# Edits to an antibody Fv against an archaeal ArsR family regulator

## Sequences and site

Target, an archaeal ArsR family transcriptional regulator: MSIEIDDDIIRKISELFLHSDAIKLLIALYGKEMALVSVAEEIAGKYAISILVKLKLARLYKVNRTIVIALTDKGRNISRAVWEIYSMWKGVKHATQAT

Starting antibody Fv: VH: EVQLQQSGPELVKPGASVKMSCKASGYTSTNSYMHWVKQKPGQGLEWIGYINLYYGNTKYNEKFKGKATLTSDKSSSTAYMELSSLTSEDSAVYYCARDGSDEYWGQGTLVTVSA VL: DIVMTQSPATLSVTPGDRVSLSCRASQSDNFVLHWYRQKSHESPRLLIKYAIESVSGIPSRFSGSGSGSDFTLSINSVEPEDVGVYYCQNFLDFTLTFGSGTKLEIK

This is the structural model for those sequences.
Amino acid sequence: MSIEIDDDIIRKISELFLHSDAIKLLIALYGKEMALVSVAEEIAGKYAISILVKLKLARLYKVNRTIVIALTDKGRNISRAVWEIYSMWKGVKHATQAT
Amino acid sequence: EVQLQQSGPELVKPGASVKMSCKASGYTSTNSYMHWVKQKPGQGLEWIGYINLYYGNTKYNEKFKGKATLTSDKSSSTAYMELSSLTSEDSAVYYCARDGSDEYWGQGTLVTVSA
Amino acid sequence: DIVMTQSPATLSVTPGDRVSLSCRASQSDNFVLHWYRQKSHESPRLLIKYAIESVSGIPSRFSGSGSGSDFTLSINSVEPEDVGVYYCQNFLDFTLTFGSGTKLEIK
């Protein structure tokens, strides 16, 4: 007997992690209610926005004459996980910050 | 401010190959994507593909796989496109466009394929 | 793959006219759409971002509207310098999908 791993889910994970700018945007949006799309674009570029929208980790909303970006429920959960991975790596690479 | 300078016009024979360049004047970053776009005389814009200037990874429009090859030189912030097995259908202006945090277009490279 | 359909193909107008250019996406694109104008012998120029956001340096007579799969570029009062071809562009999934374009002409 083997553990069933959904290949479609693995494909989505792989697609997300192929784009470092999308990872950067997830971390930047973690803990935020929303952000201006212009701010998100300045942080990570329009393709990071596009990938998060495609993967349904974020959604764009019209607010008056501007567009905002907000993480979906799934996006918030995944951004938390990615932020945790980032923090683990930074802690190892940034041992000098503990001083 | 980023500016894109493309190589000059090319007059080439059918069956040959041509390689053109697009040099960016600023830094490259992980979100620095260079797109290539074809426009035949009097016609619309057709996406060829992109190359990430930092990592070198590419993505192609299926229509141009086998026709176009995208490469880059990170140290000079230059992207290249090679078109192979040229025919009259390849006669067009080819634009590079840097996309990411900011958007800039090159001036275009005219390729004329003449028997 | 997303197909962008623009209409009309050609629009002939008099300076001062109010015009609307249509762009329809084959799938809902959630504002992942830009508008460009290309003047003769020039590279395309960005006019509107994310379907509705203004771009610095672009005259206020240009505005974007719509959502989902139906988008409109509006020019409140056309000027002679507005002659050119207008493209909508979807950029979902790191691909650039251009519409067929609407050619704007002055009578």

Binder residues carry the prefix H: (heavy chain) or L: (light chain), and target residues have no prefix. Numbering is sequential along each chain.

The starting Fv covered a largely helical surface of the target. Its heavy-chain loops and CDR-L3 gathered around K46 and Y47, with CDR-L3 continuing along S50 to K54. CDR-L1 and CDR-L2 lay over a hydrophobic patch formed by helix residues V37 and V53 and strand residues L60 and I67, with E41 at its edge. All structures and binding effects were computed, and confirming them would take experiments.

## Round 1: L:V32L and L:E53M

The predicted affinity conferred by L:V32L and L:E53M exceeded that of the starting design. In CDR-L1, valine had only grazed S50, V53 and L60, whereas the longer leucine packed against them. In CDR-L2, methionine gave up the glutamate's hydrogen bonds to T66 and the I67 backbone and lay against V37 and I67. Better coverage of the hydrophobic patch plausibly outweighed the lost polar contacts, although the two contributions could not be separated. Both edits were carried forward.

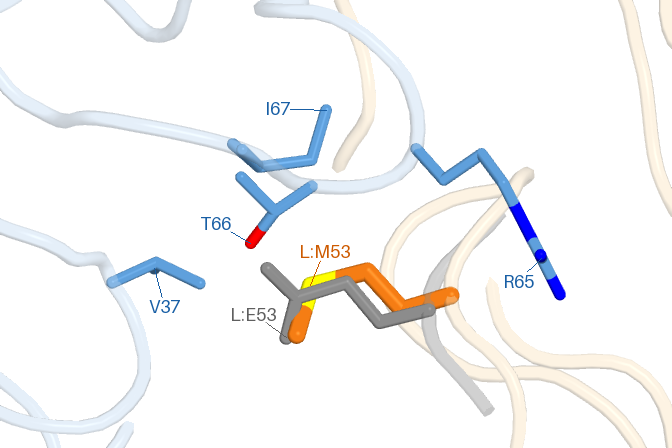
L:E53M beside V37, R65, T66 and I67, with the old side chain in gray, the new one in orange and target residues in blue. In every panel, a dashed line is a polar contact in that particular model; the text follows the consensus of the predictions, so the two can differ.

## Round 2: L:M53S and L:Q89W

For the variant with L:M53S and L:Q89W, the computed affinity declined relative to the best design so far. Serine lost the methionine's contact with V37 and scarcely reached I67, probably leaving nonpolar surface uncovered. The tryptophan in CDR-L3 added bulk but only brushed K46 and Y47, and the backbone hydrogen bond from L:D93 to S50 disappeared. Neither edit was kept.

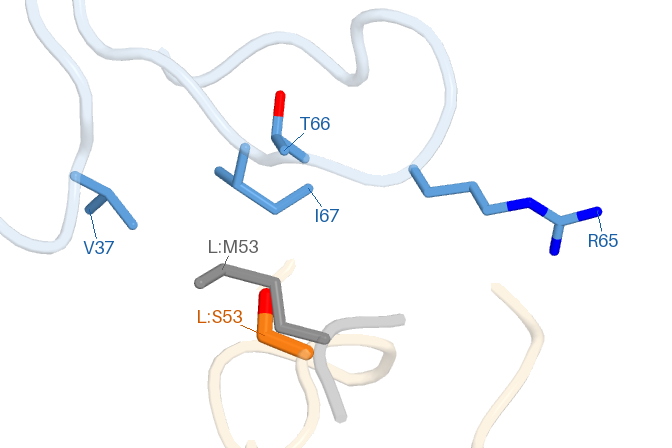
L:M53S with target residues V37, R65, T66 and I67.

## Round 3: H:Y33M and L:Y50I

Given H:Y33M and L:Y50I, the variant was expected to fall far short of the best design so far in binding. H:Y33 in CDR-H1 had hydrogen-bonded to D21 and rested on Y47, while methionine merely skimmed H19. L:Y50 in CDR-L2 had covered V37, E41 and L60 and hydrogen-bonded to E41, while isoleucine offered only nonpolar contact with V37 and I67. Each tyrosine had combined a ring for packing with a hydroxyl suited to a carboxylate, and losing that combination may explain the large drop. The edits were discarded.

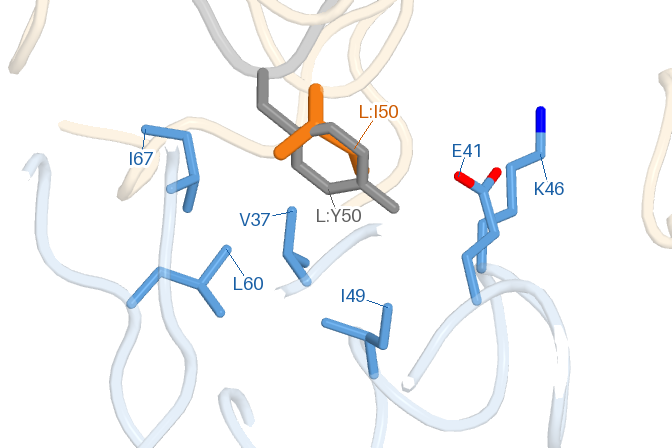
L:Y50I among target residues V37, E41, L60 and I67.

## Round 4: L:Y50H and L:F91E

The modelled interface after L:Y50H and L:F91E was less stable than that of the best design so far. Histidine preserved the hydrogen bond to E41 and the contact with V37 but no longer packed against E41 or L60. In CDR-L3, glutamate lay along K46, as phenylalanine had, and added a salt bridge to it. The new ion pair apparently did not repay the reduced aromatic surface or the cost of desolvating a charge. Neither edit was retained.

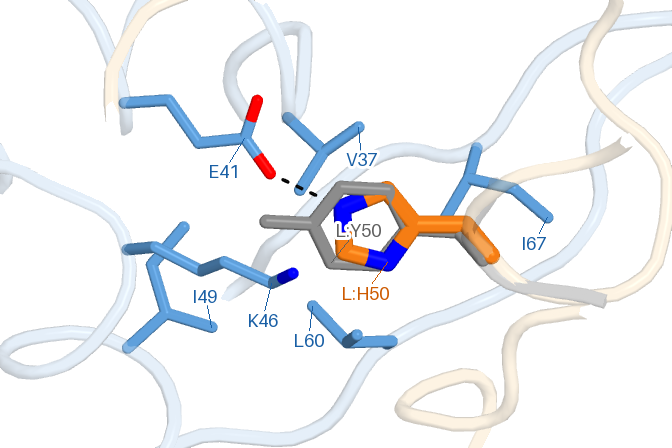
L:Y50H among target residues V37, E41, L60 and I67.

## Round 5: H:Y50F and L:F31V

Predicted affinity following H:Y50F and L:F31V turned out lower. In the best design so far, H:Y50 of CDR-H2 leaned on Y47 and hydrogen-bonded to it, but phenylalanine, lacking the hydroxyl, made no lasting contact. In CDR-L1, valine still met L60 and I67 but lost the phenylalanine's reach to Y61 and K62. L:N30 also lost its hydrogen bond to the L60 backbone. Either edit could have been responsible, and both were dropped.

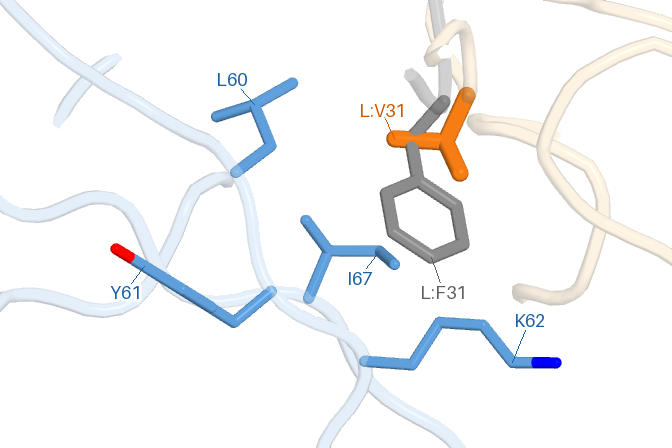
L:F31V beside target residues L60, Y61, K62 and I67.

## Round 6: L:F91W and L:F94I

Within CDR-L3, L:F91W and L:F94I together increased the predicted affinity. Where phenylalanine had contacted K46, tryptophan spanned K46, Y47 and S50, and its backbone hydrogen-bonded to S50. At L:94, isoleucine exchanged contact with K46 for I51 while keeping Y47 and a backbone hydrogen bond to S50. Hydrogen bonds also appeared from H:N31 to S20, H:Y33 to H19 and L:H34 to K46, although H:N31 left A44 and G45. The pair plausibly fitted the loop more closely to the helix, and both edits were carried forward.

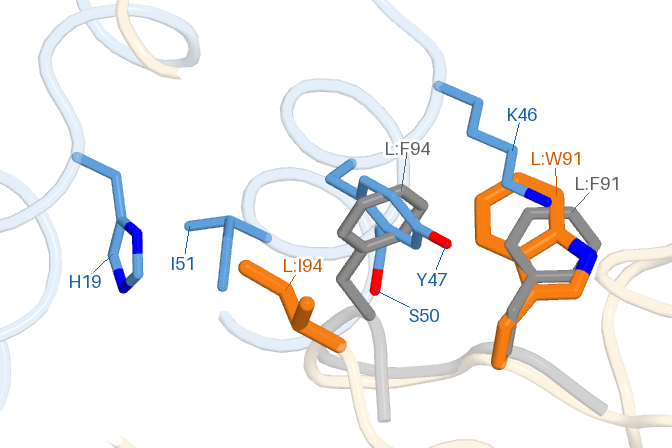
L:F94I and L:F91W with target residues H19, K46, Y47, S50 and I51.

## Round 7: H:N31S, L:F31Y and L:I94Y

The computed affinity conferred by H:N31S, L:F31Y and L:I94Y roughly equalled that of the best design so far. Serine in CDR-H1 lost the asparagine's contacts with S20 and D21, and L:Y31 covered the same strand residues as phenylalanine. L:Y94 reached H19 and hydrogen-bonded to D21 but lacked the backbone bond to S50. Gains and losses may have cancelled, and the edits were not adopted.

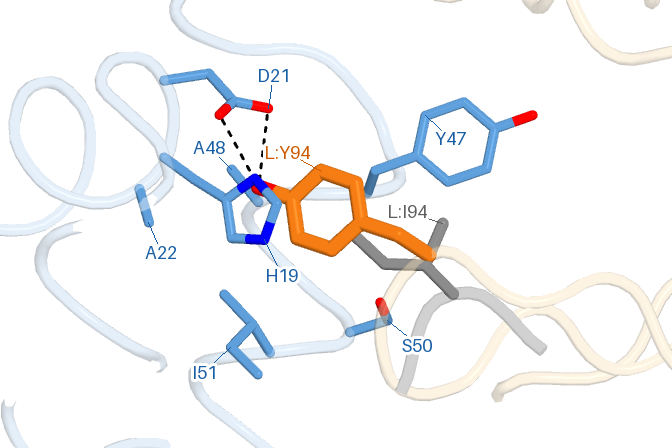
L:I94Y with target residues H19, D21, Y47, S50 and I51.

## Round 8: H:D99M, L:L92F and L:D93P

For the variant with H:D99M, L:L92F and L:D93P, predicted affinity declined. Methionine in CDR-H3 only grazed K46 and Y47, against which aspartate had packed. In CDR-L3, phenylalanine lost the leucine's hold on V53 and K54. Proline, which has neither a charge nor a backbone NH, removed the salt bridge to K54 and the backbone hydrogen bond to S50. L:D29 paired with K54 instead, apparently without making up for these losses. None of the edits was kept.

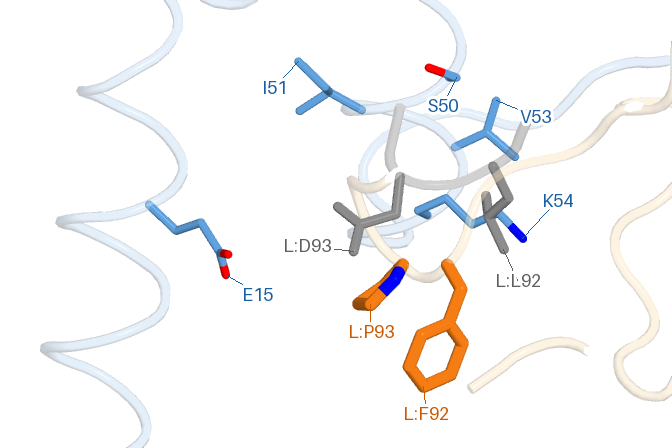
L:D93P and L:L92F near target residues E15, S50, V53 and K54.

## Round 9: H:N31G, H:Y33N and H:Y50L

Given H:N31G, H:Y33N and H:Y50L, the variant was expected to bind less well than the best design so far. The smaller CDR-H1 residues lost their hydrogen bonds to S20 and H19, leaving only glancing contacts. H:L50 settled against Y47, but H:33, H:H35 and H:D99 all lost their packing there. Loosening the enclosure around Y47 plausibly cost more than was gained from new hydrogen bonds between H:T30 and K24 and between H:S101 and E42. The edits were discarded.

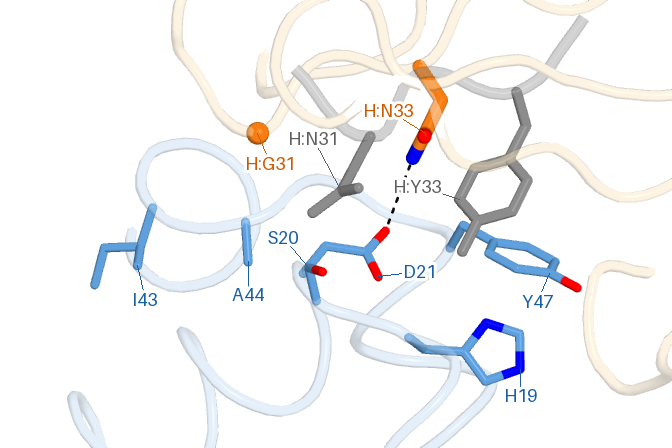
H:Y33N and H:N31G with target residues H19, S20, D21, A44 and Y47.

## Round 10: H:Y33H, L:L32F and L:D93L

The modelled interface after H:Y33H, L:L32F and L:D93L was far less stable. Histidine stayed against Y47 but lost the hydrogen bond to H19. L:L93 kept the backbone bond to S50 and contact with K54 but could not form the salt bridge. L:F32 added contact with S50, yet hydrogen bonds from L:N30 to L60 and from L:W91 to S50 vanished, suggesting that the larger ring crowded its neighbours. The drop could not be assigned to one edit, and none was retained.

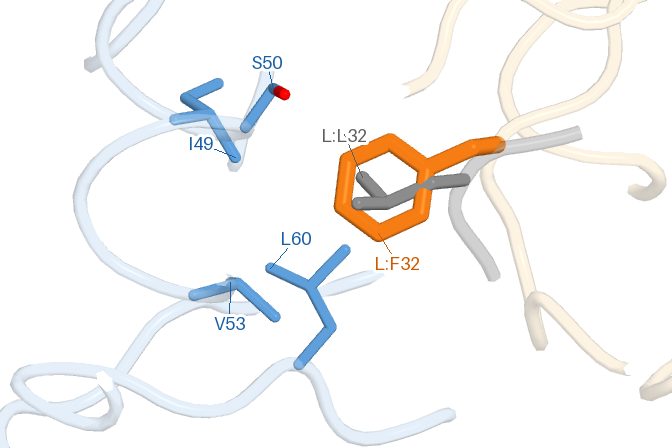
L:L32F beside target residues I49, S50, V53 and L60.

## Round 11: H:N31S, L:N30D and L:I52V

Predicted affinity following H:N31S, L:N30D and L:I52V was essentially unchanged. Serine again let go of S20 and D21, and aspartate in CDR-L1 lost the asparagine's packing and its hydrogen bond to the L60 backbone. In CDR-L2, valine retained K62 and I67 but not R65 or T66. The lost contacts therefore seemed to contribute little. The best design so far stayed as it was.

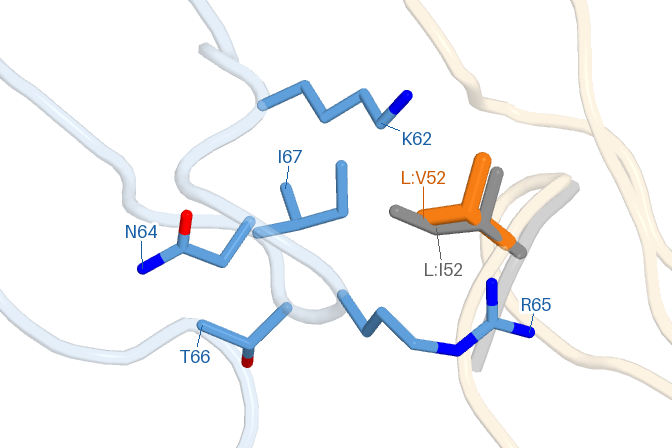
L:I52V with target residues K62, R65, T66 and I67.

## Round 12: L:N30D and L:L32V

Within CDR-L1, L:N30D and L:L32V did not appreciably alter the computed affinity. Both positions loosened against V53 and L60, and the hydrogen bond to the L60 backbone was lost, so the contacts did not explain the neutral result. Tolerance of the original valine hinted that L:E53M had mattered more in round 1, though the backgrounds differed. Neither edit was adopted.

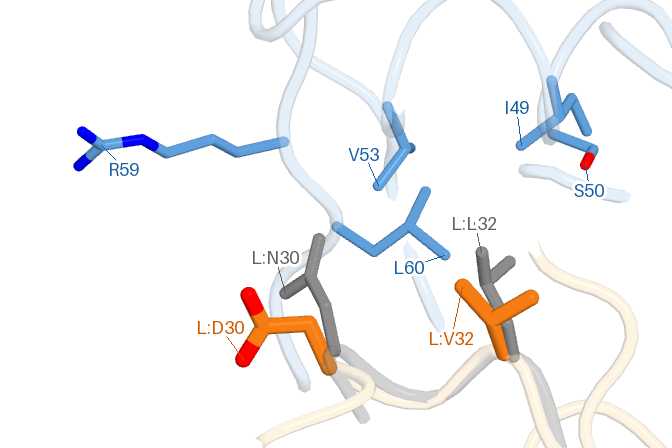
L:L32V and L:N30D near target residues S50, V53, R59 and L60.

## Round 13: L:N30L and L:F31Y

The predicted affinity conferred by L:N30L and L:F31Y about matched that of the best design so far. Leucine only brushed V53 and L60 and could not replace the asparagine's hydrogen bond. Tyrosine held L60, K62 and I67, though not Y61, and the L:G66 backbone gained a hydrogen bond to K62. As in round 7, either aromatic ring appeared to suit L:31. The edits were not carried forward.

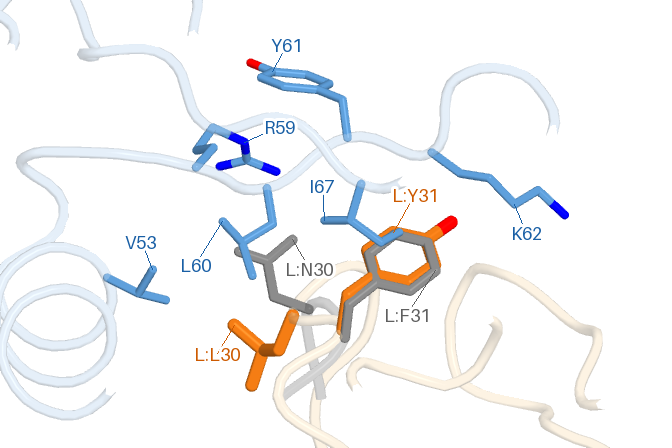
L:F31Y and L:N30L with target residues V53, L60, Y61, K62 and I67.

## Round 14: H:D99S, L:W91F and L:I94Y

For the variant with H:D99S, L:W91F and L:I94Y, predicted affinity held about steady. Serine fitted against K46 and Y47 as aspartate had, suggesting that compactness mattered more than charge at H:99. Phenylalanine reproduced the tryptophan's contacts. L:Y94 again traded the backbone bond to S50 for contacts with H19 and D21, while hydrogen bonds from H:N31 to S20 and from L:H34 to K46 were lost. The best design so far was unchanged.

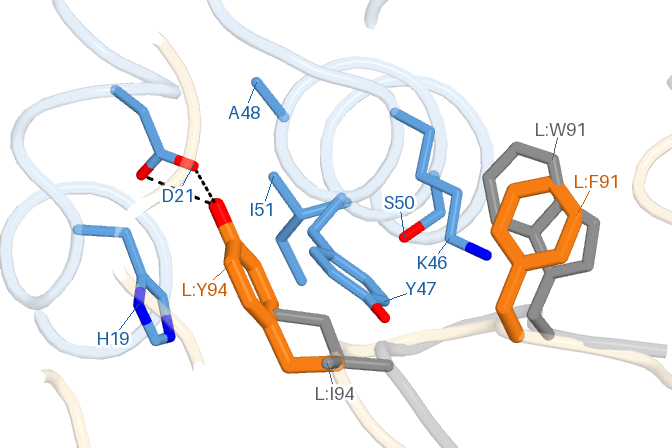
L:I94Y and L:W91F with target residues H19, D21, K46, Y47, S50 and I51.

## Round 15: H:Y55V, H:D102P and L:W91F

Given H:Y55V, H:D102P and L:W91F, the variant was expected to surpass the best design so far in binding. Valine in CDR-H2 lost the tyrosine's hydrogen bond to S20, H:102 had no persistent target contact before or after, and L:F91 kept the tryptophan's contacts. The edited residues' own contacts thus did not explain the gain. Elsewhere, H:D99 gained a hydrogen bond to the K46 backbone and L:L32 met S50, while L:H34 lost its bond to K46. Proline may have helped to shape CDR-H3, but no variant isolated it. All three edits were kept.

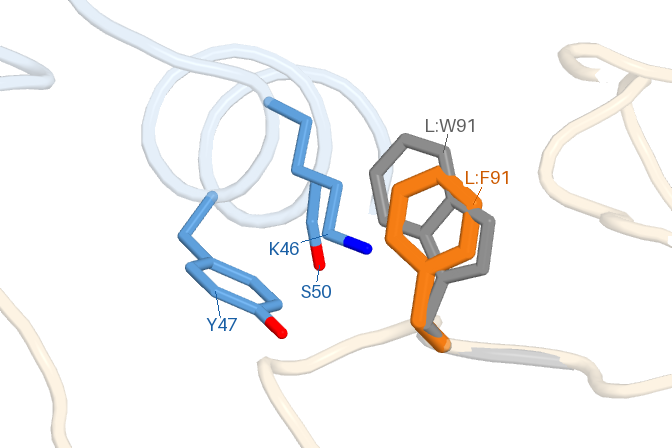
L:W91F beside target residues K46, Y47 and S50.

## The final design

The round 15 variant was the best overall: VH: EVQLQQSGPELVKPGASVKMSCKASGYTSTNSYMHWVKQKPGQGLEWIGYINLYVGNTKYNEKFKGKATLTSDKSSSTAYMELSSLTSEDSAVYYCARDGSPEYWGQGTLVTVSA VL: DIVMTQSPATLSVTPGDRVSLSCRASQSDNFLLHWYRQKSHESPRLLIKYAIMSVSGIPSRFSGSGSGSDFTLSINSVEPEDVGVYYCQNFLDITLTFGSGTKLEIK

It differed from the start by H:Y55V, H:D102P, L:V32L, L:E53M and L:F94I, since L:91 had returned to phenylalanine. It was predicted to bind far better than the starting Fv, and its interface was modelled with confidence.

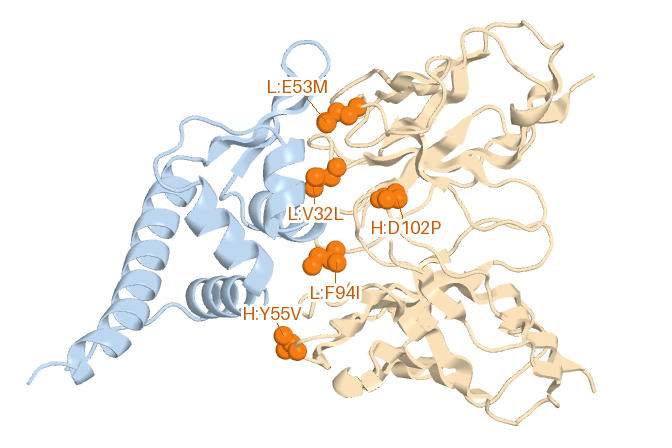
The final complex, with the target in pale blue, the binder in pale orange and side chains that differ from the start as orange spheres.

## What the predictions favored

Because edits always came in groups, these preferences are inferences. Around K46 and Y47, the predictions favored a close enclosure: tyrosine at H:33, which also hydrogen-bonded to H19 and D21, a compact polar residue at H:99, and phenylalanine or tryptophan at L:91. The unedited H:H35 and H:E103 supplied polar partners for Y47 and K46, respectively. Further along the helix, the better designs had leucine at L:92, aspartate at L:93 opposite K54, isoleucine or tyrosine at L:94, and CDR-L3 backbone hydrogen bonds to S50.

Over the hydrophobic patch, the predictions favored an aromatic ring at L:31, leucine or valine at L:32, methionine at L:53, and tyrosine at L:50, which engaged E41 alongside L:K49. H:31, L:30 and L:52 tolerated the replacements tried in the neutral rounds.

The changes to avoid were those seen in variants with weaker predicted binding: replacing H:Y33 or L:Y50, shrinking L:31 or L:53, removing the charge at L:93, introducing one at L:91, or adding bulk at L:32, L:89, L:92 or H:99. A new salt bridge or hydrogen bond was no assurance of better predicted binding when established packing was lost with it.